# Designing a minibinder against phosphinothricin N-acetyltransferase

How does a protein grip a surface that offers so few side chains? This site on bacterial phosphinothricin N-acetyltransferase is largely helical and rich in alanine and glycine, with polar groups around it and a strand and loop nearby. All structures and binding effects described here are computed, not measured.

Target sequence: MHLRDAVAADAQSVADIYNHYILGTTITFEELAVTHADMAGRIAGLQAAGLPWLVAEHDGVVVGYAYATKWRVRPAYRFSVESTVYLAPEFAGQGVGTALYSSLLQRLIDDGYHLVIGGIALPNPGSVALHEKLGFEKVGEFKQVGFKLDRWIDVGYWQKTLASLPA

Starting binder, 73 residues: GRISVRLYRNDDGNPVAIFVLLDEYNNVLYTIYVEYDEKTGDIKVIIDKKAYYEDDGYPYIAERRVFIFRRGR

Predicted complex (target, then binder):
Amino acid sequence: MHLRDAVAADAQSVADIYNHYILGTTITFEELAVTHADMAGRIAGLQAAGLPWLVAEHDGVVVGYAYATKWRVRPAYRFSVESTVYLAPEFAGQGVGTALYSSLLQRLIDDGYHLVIGGIALPNPGSVALHEKLGFEKVGEFKQVGFKLDRWIDVGYWQKTLASLPA
Amino acid sequence: GRISVRLYRNDDGNPVAIFVLLDEYNNVLYTIYVEYDEKTGDIKVIIDKKAYYEDDGYPYIAERRVFIFRRGR
């Protein structure tokens, strides 16, 4: 397994992974499949803004990705990010999520971020376990805040204060 | 602001340039796709104006404009 920065050409694999979750799960609240072209734009836009987008490769195939976005656009939030990790379903439970998220967290430390926030649509014991393994702590839960696939969905929030701000 | 450019080949094998225009806070204002269709010589330009929901700051496409420049037409 190899971790690297995404490139726009990864958009096909990234969109295919994400669309599995969009169309068949409550894990994400997006409901419409993302085209490969639109995903290329999302990757390009995030990296242009100076935020990390990482992919995991297994035998030359992208099997997972992780990235961070601004928590909110107002300037006072500039040291806080929301993190996202997705895996091809067949690679869940094999340490890929831990490797991606650990690498993302280190990149965020190096780039001077203070706080990382992960929102988890519940139930999701795998994601909860991953976050808590990496030192995130639960800070709240919104009951029935989402509605998808004819279900009301709770969202829990976990956060991690990063080790230090750069000088 | 500034402009970032990324180049790749899409699913059809056509070259695409992605231009990202950012404000001074590194928020994306526009994403512009320029695709050259190698079979026809046509150029397709998509201009997406980005905006952000007030509640969570999630980005969305506020306006999409599409221009097609057809060779010899």
């Amino acid at each position: 397994m190899h971790l690297r920065d995404a490139v726009a050409a990864d958009a096909q694999s990234v969109a295919d992974i994400y669309n599995h979750y969009i169309l068949g799960t409550t894990i994400t609240f997006e409901e419409l499949a993302v085209t490969h072209a639109d995903m290329a734009g999302r990757i390009a836009g995030l990296q242009a803004a100076g935020l990390p987008w990482l992919v995991a490769e297994h035998d030359g195939v992208v099997v997972g990705y992780a990235y961070a976005t601004k928590w909110r656009v107002r300037p006072a939030y500039r040291f806080s990010v929301e993190s996202t990790v997705y895996l091809a379903p067949e690679f869940a439970g094999q340490g890929v999520g831990t490797a991606l998220y650990s690498s993302l967290l280190q990149r965020l430390i190096d780039d001077g971020y203070h706080l990382v926030i992960g929102g988890i649509a519940l139930p999701n014991p795998g994601s909860v376990a991953l976050h808590e393994k990496l030192g995130f702590e639960k800070v709240g839960e919104f009951k029935q805040v989402g509605f998808k696939l004819d279900r009301w969905i709770d969202v829990g929030y976990w956060q991690k204060t990063l080790a230090s701000l750069p000088a | 602001g500034r402009i970032s450019v990324r180049l790749y080949r899409n699913d059809d094998g056509n070259p695409v340039a992605i231009f990202v225009l950012l404000d001074e806070y590194n928020n994306v204002l526009y994403t512009i796709y320029v695709e050259y269709d190698e079979k026809t010589g046509d150029i397709k330009v998509i201009i997406d104006k980005k905006a952000y929901y007030e509640d969570d700051g999630y980005p969305y496409i506020a306006e999409r404009r599409v221009f097609i420049f057809r060779r010899g037409r």

Each variant is compared with the template, the best design so far. Edits are always in the binder.

## Tyr8Lys, Ile18Leu and Asp55Asn

What happens when two strand residues and a loop residue change together?

Result: A large predicted loss. In the template, Tyr8 covers target Ala8, Ala9 and Ala40, Ile18 lies against target Ala40 and Ala44, and Asp55 hydrogen-bonds to the backbone of target Arg72. The variant cannot be placed reliably. Lysine may suit the alanine patch poorly, but no edit is isolated.

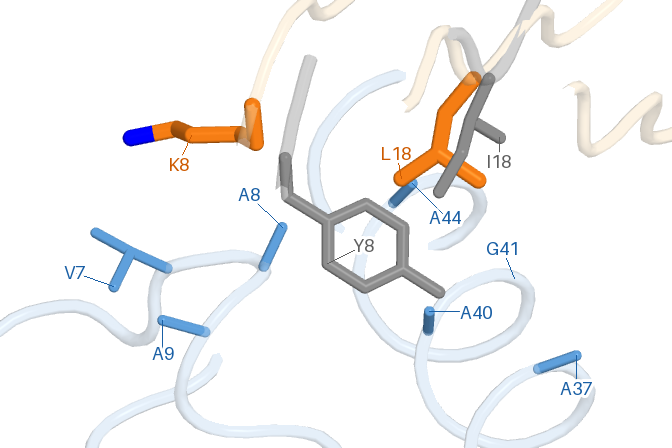
Ile18Leu and Tyr8Lys near target Ala8, Ala9, Ala40 and Ala44, with old side chains gray, new ones orange and target residues blue. These views use one predicted model apiece and draw its polar contacts as dashes; the text follows the consensus of the predictions, so the two can differ.

## Val20Tyr

How does an aromatic ring fare in strand 2?

Result: Predicted affinity decreases sharply. Val20 fits against target Ala44, Gly45 and Ala48, whereas tyrosine yields no trustworthy complex. The ring probably needs more room than this close approach allows.

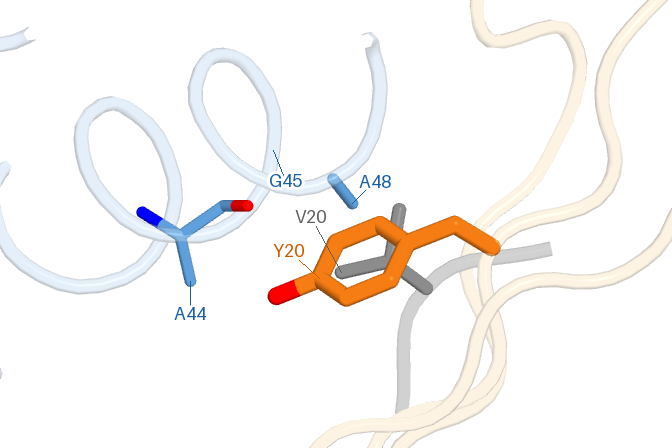
Val20Tyr beside target Ala44, Gly45 and Ala48.

## Tyr25Leu

What does exchanging this loop tyrosine for leucine do?

Result: The edit is predicted to be tolerated, with no real gain, and is not kept. Either residue hydrogen-bonds to target Lys70 through its own backbone, which probably makes the side chain less important.

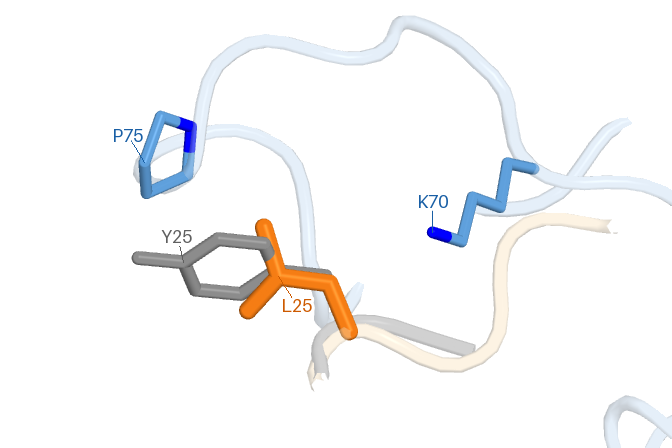
Tyr25Leu with target Lys70 and Pro75.

## Arg6Gln

How does an amide compare with arginine in strand 1?

Result: Glutamine is predicted to strengthen binding, and this variant becomes the template. Arg6 only rests against target Ala44. Gln6 touches target Ala8 and hydrogen-bonds to its backbone and to target Gln47, plausibly because an amide can both donate and accept. Binder Tyr8 also shifts from target Ala40 to His36.

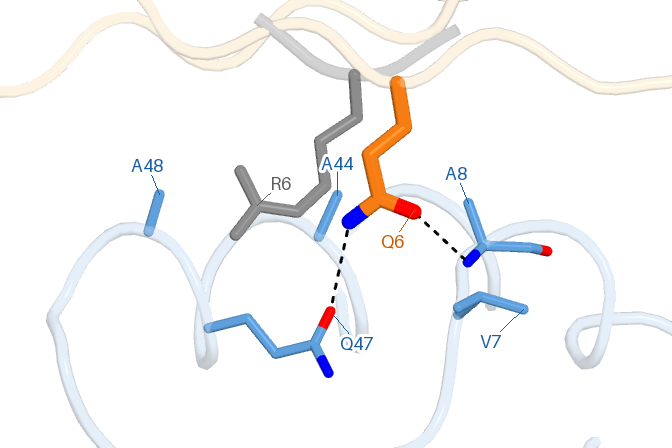
Arg6Gln among target Ala8, Ala44 and Gln47.

## Tyr8Phe, Leu22Phe and Asn26Asp

What follows from two phenylalanines and a new negative charge?

Result: The combination is predicted to be severely damaging. In the template, Tyr8 hydrogen-bonds to target His36, Leu22 covers target Ala48 and Ala49, and Asn26 also meets Ala49. No dependable binding arrangement emerges for the variant, so the missing hydroxyl, added bulk and charge all remain suspects.

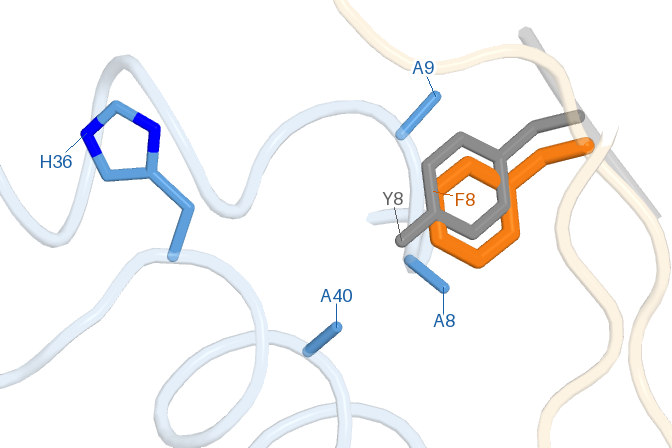
Tyr8Phe with target Ala8, Ala9, His36 and Ala40.

## Tyr33Val

What is the effect of a smaller residue in strand 3?

Result: This is a much poorer predicted binder. Tyr33 leans on target His36 and Ala37 in this template, while the valine variant has no reliable placement. Valine may be too short to replace the ring's broad surface.

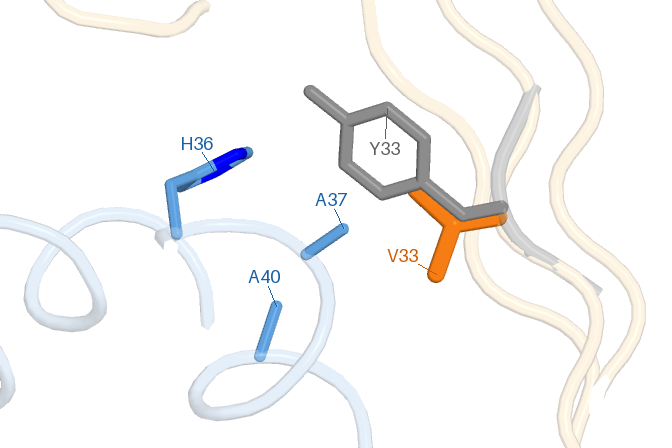
Tyr33Val near target His36, Ala37 and Ala40.

## Lys50Gln

What does neutralizing a lysine in strand 4 do?

Result: Predicted affinity increases, and Gln50 joins the template. Lys50 only grazes target Asp38, and Gln50 has no lasting partner, so local contacts do not explain the gain. Elsewhere, binder Ser4 settles against target Ala48, Gln6 reaches target Ala44, and Tyr8 returns from target His36 to Ala40.

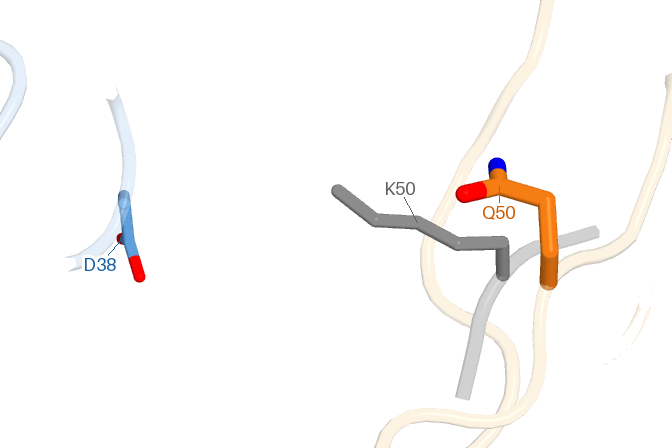
Lys50Gln near target Asp38.

## Val66Glu and Gly72Arg

How do two new charges near the binder's C-terminus affect it?

Result: The pair is predicted to be advantageous and is carried forward. Neither position consistently touches the target, before or after. Binder Ile18 gains contact with target Gly41, and binder Tyr58 with target Thr69, suggesting an indirect effect that cannot be assigned to either edit.

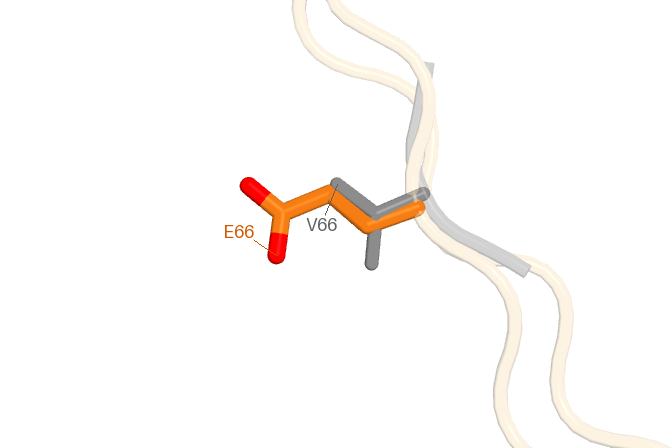
Val66Glu, with no target residue close enough to be drawn.

## Asp56Gln

What happens when this loop aspartate becomes glutamine?

Result: Predicted binding is essentially unchanged, and the template stays. Asp56 brushes target Trp71, Arg72 and Val73, and Gln56 brushes only Arg72 and Val73. Such marginal contact probably makes little use of the charge.

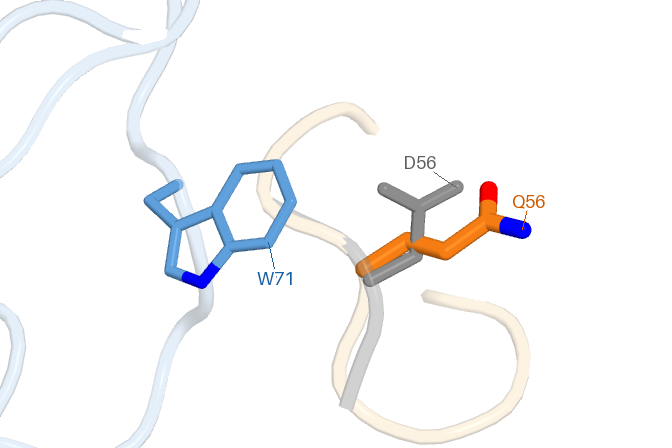
Asp56Gln beside target Trp71.

## Tyr33Arg and Asp55Glu

How does a new positive charge combine with a longer acid?

Result: Binding is predicted to weaken greatly. Tyr33 lies on target Gly41, whereas Arg33 meets target Ala37 and forms a salt bridge with Asp38. Asp55 hardly reaches target Arg72, while Glu55 hydrogen-bonds to it through the backbone. However, binder Ile18 leaves target Gly41 and binder Tyr58 leaves target Thr69. The new polar bonds apparently fail to repay the lost packing.

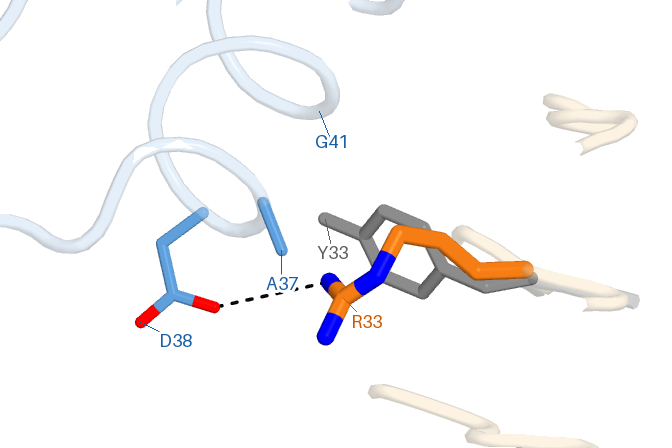
Tyr33Arg with target Ala37, Asp38 and Gly41.

## Asp11Glu and Val28Gln

What comes of lengthening two loop side chains?

Result: The predicted loss is large. Glu11 keeps the packing and hydrogen bond that Asp11 makes with target His36. Gln28 touches target Gly45, as valine does, and adds a hydrogen bond to its backbone. Binder Tyr58 loses target Thr69, but the contacts hardly account for so great a drop.

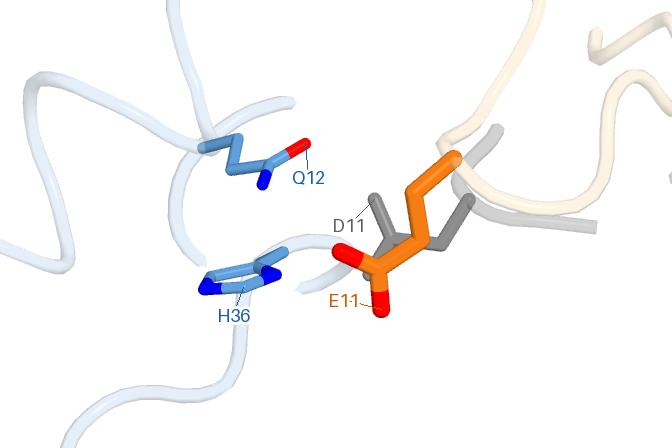
Asp11Glu with target Gln12 and His36.

## Gln6Arg, Asp11Ser and Tyr58Phe

How does restoring arginine work alongside two smaller side chains?

Result: Predicted affinity falls steeply. Arg6 keeps contact with target Ala44 but lacks glutamine's hydrogen bonds to the Ala8 backbone and Gln47. Ser11 gives up target His36 and merely skims Gln12, while Phe58 loses target Thr69. The outcome fits the earlier preference for Gln6, although any of these edits could contribute.

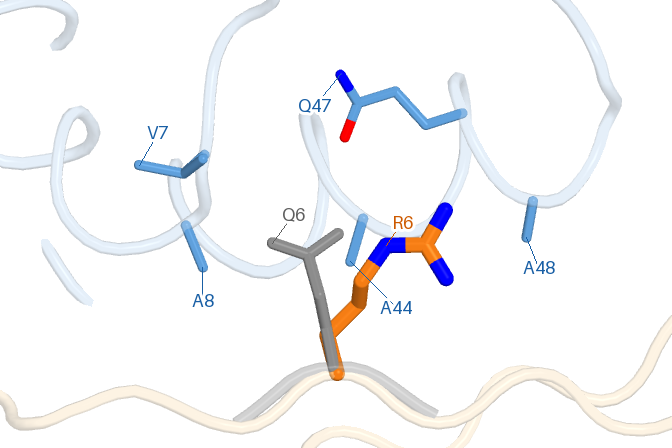
Gln6Arg among target Ala8, Ala44 and Gln47.

## Ser4Ala

What does removing a hydroxyl from strand 1 do?

Result: On this template, the edit is predicted to be strongly damaging. Ser4 sits against target Ala48, which Ala4 scarcely reaches. Binder Tyr8 also loses target Ala40, and binder Asp11 trades target His36 for Gln12. The small edit may act by shifting how the sheet sits.

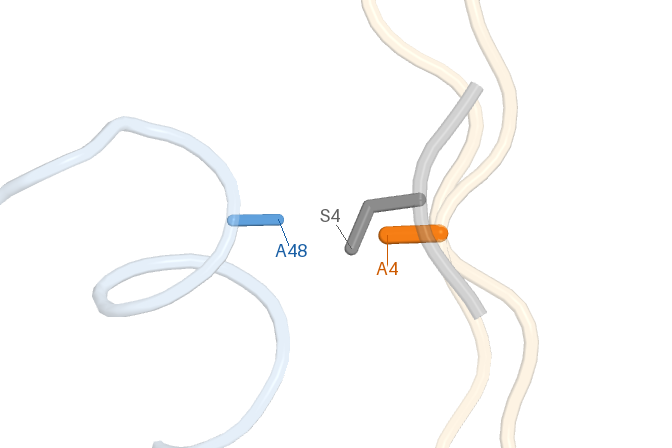
Ser4Ala beside target Ala48.

## Ile18Leu and Tyr52Trp

How do a leucine and a larger ring perform together?

Result: They give a far poorer predicted binder. Leu18 retains isoleucine's contacts with target Ala40, Gly41 and Ala44, and Trp52 retains tyrosine's with target Val73. Elsewhere, despite some new contacts, binder Ser4, Gln6 and Tyr8 lose target Ala48, Gln47 and Ala40, respectively. Either change of shape could be displacing strand 1.

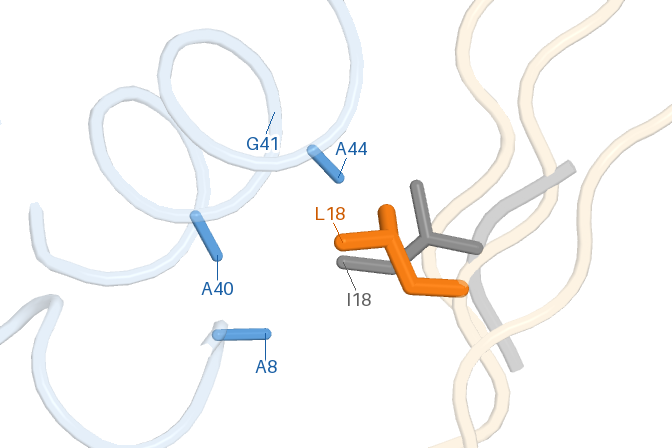
Ile18Leu with target Ala40, Gly41 and Ala44.

## Tyr8Lys, Tyr52Trp and Asp55Glu

What happens when these previously tried edits are combined?

Result: Predicted affinity decreases greatly. In the template, Tyr8 covers target Ala8, Ala9 and Ala40, Tyr52 meets target Val73, and Asp55 skims target Arg72. The variant has no credible modelled complex. Each edit has appeared in another heavy predicted loss, but never alone.

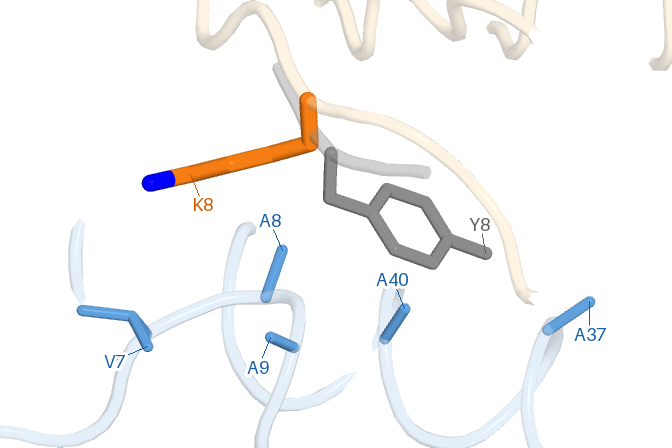
Tyr8Lys near target Ala8, Ala9 and Ala40.

## Ser4Ala, Thr31Ile and Asp56Gln

How do two familiar edits behave with an isoleucine in strand 3?

Result: A predicted gain, and all three enter the template. Ile31 lies against target Gly41, which threonine only grazes, while binder Ile18 loses that contact. Ala4 now rests on target Ala48 as serine does, and position 56 still only brushes the target loop.

Alone, Ser4Ala is predicted to be damaging and Asp56Gln tolerated. Nonpolar isoleucine may therefore compensate by covering the exposed glycine, though Thr31Ile is never tried alone.

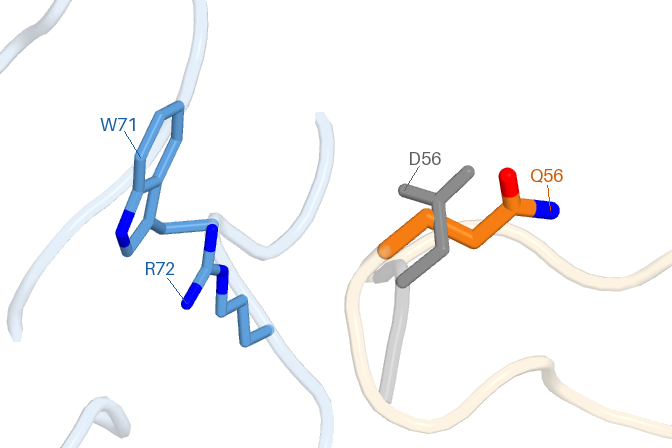
Asp56Gln beside target Trp71 and Arg72.

## Gln56Leu

What does a nonpolar side chain do at this loop position?

Result: Leucine is predicted to weaken binding, so Gln56 stays. Like glutamine, it skims target Arg72 and Val73, but it misses Trp71. Binder Asp55 takes over Glu54's salt bridge with target Arg74 and gains a backbone hydrogen bond with target Val73. Since aspartate and glutamine perform alike, this probably exposed position may prefer polar residues.

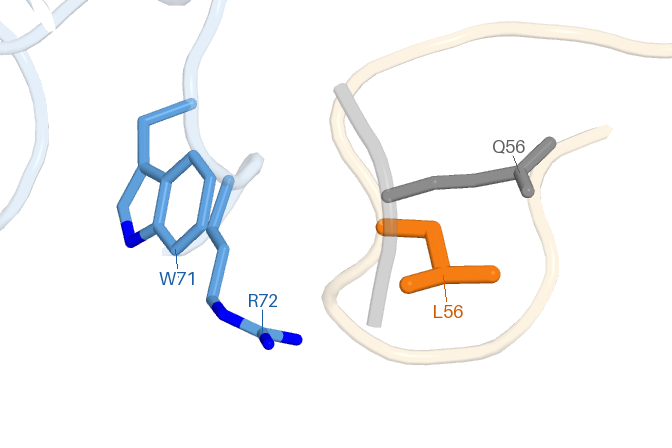
Gln56Leu beside target Trp71 and Arg72.

## Tyr8Ile and Tyr33Phe

What follows from replacing two tyrosines with nonpolar residues?

Result: Together they are predicted to be highly damaging. Ile8 keeps target Ala8 and Ala9 but loses Ala40, while Phe33 keeps target Gly41 and adds Ala37. Binder Ile18 loses target Ala44, Glu54 its salt bridge with target Arg74, and Gly57 its backbone hydrogen bond with target Trp71. Gains at binder Val28 and Asp55 apparently do not compensate, and neither edit is isolated.

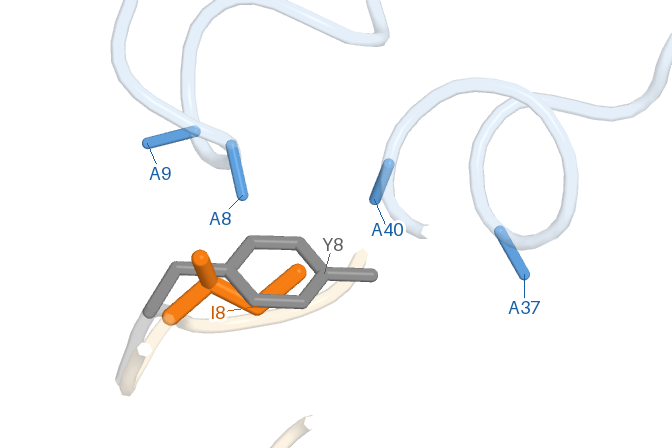
Tyr8Ile with target Ala8, Ala9, Ala37 and Ala40.

## The final design

The best design carries Ser4Ala, Arg6Gln, Thr31Ile, Lys50Gln, Asp56Gln, Val66Glu and Gly72Arg. It is a much better predicted binder than the start, with a confidently modelled interface.

Final sequence: GRIAVQLYRNDDGNPVAIFVLLDEYNNVLYIIYVEYDEKTGDIKVIIDKQAYYEDQGYPYIAERREFIFRRRR

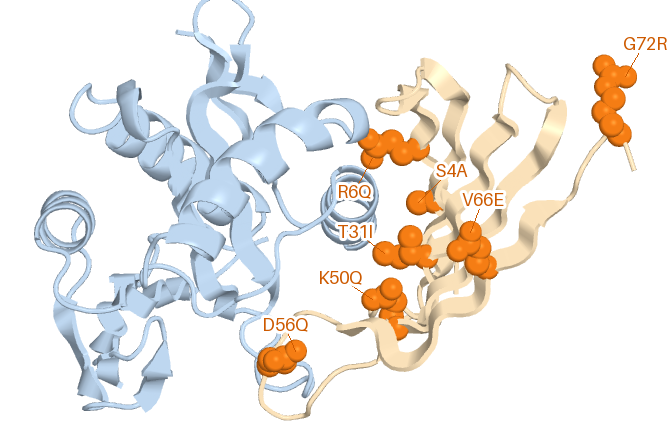
The whole final complex, with the target pale blue, the binder pale orange and side chains that differ from the start as orange spheres.

## What this target wants

The predictions favor closely fitted, mostly nonpolar side chains over the target's alanines and glycines. Binder Ile18, Val20 and Leu22 cover target Ala40, Ala44, Gly45, Ala48 and Ala49, while Ile31 and Tyr33 cover target Gly41. Binder Tyr8 spans target Ala8, Ala9 and Ala40, although its replacements are only tried in combinations.

Around this patch, they favor polar partners, most clearly binder Gln6 for the target's Ala8 backbone and Gln47. The best model also pairs binder Asp11 with target His36, Arg64 with target Asp38, and Glu54 with target Arg74. Neutral glutamine is preferred to lysine at binder position 50.

They disfavor tyrosine at binder position 20, valine at 33, leucine at 56, and Ser4Ala without its accompanying edits. An added hydrogen bond or salt bridge is no assurance of a predicted gain, especially when packing is lost elsewhere.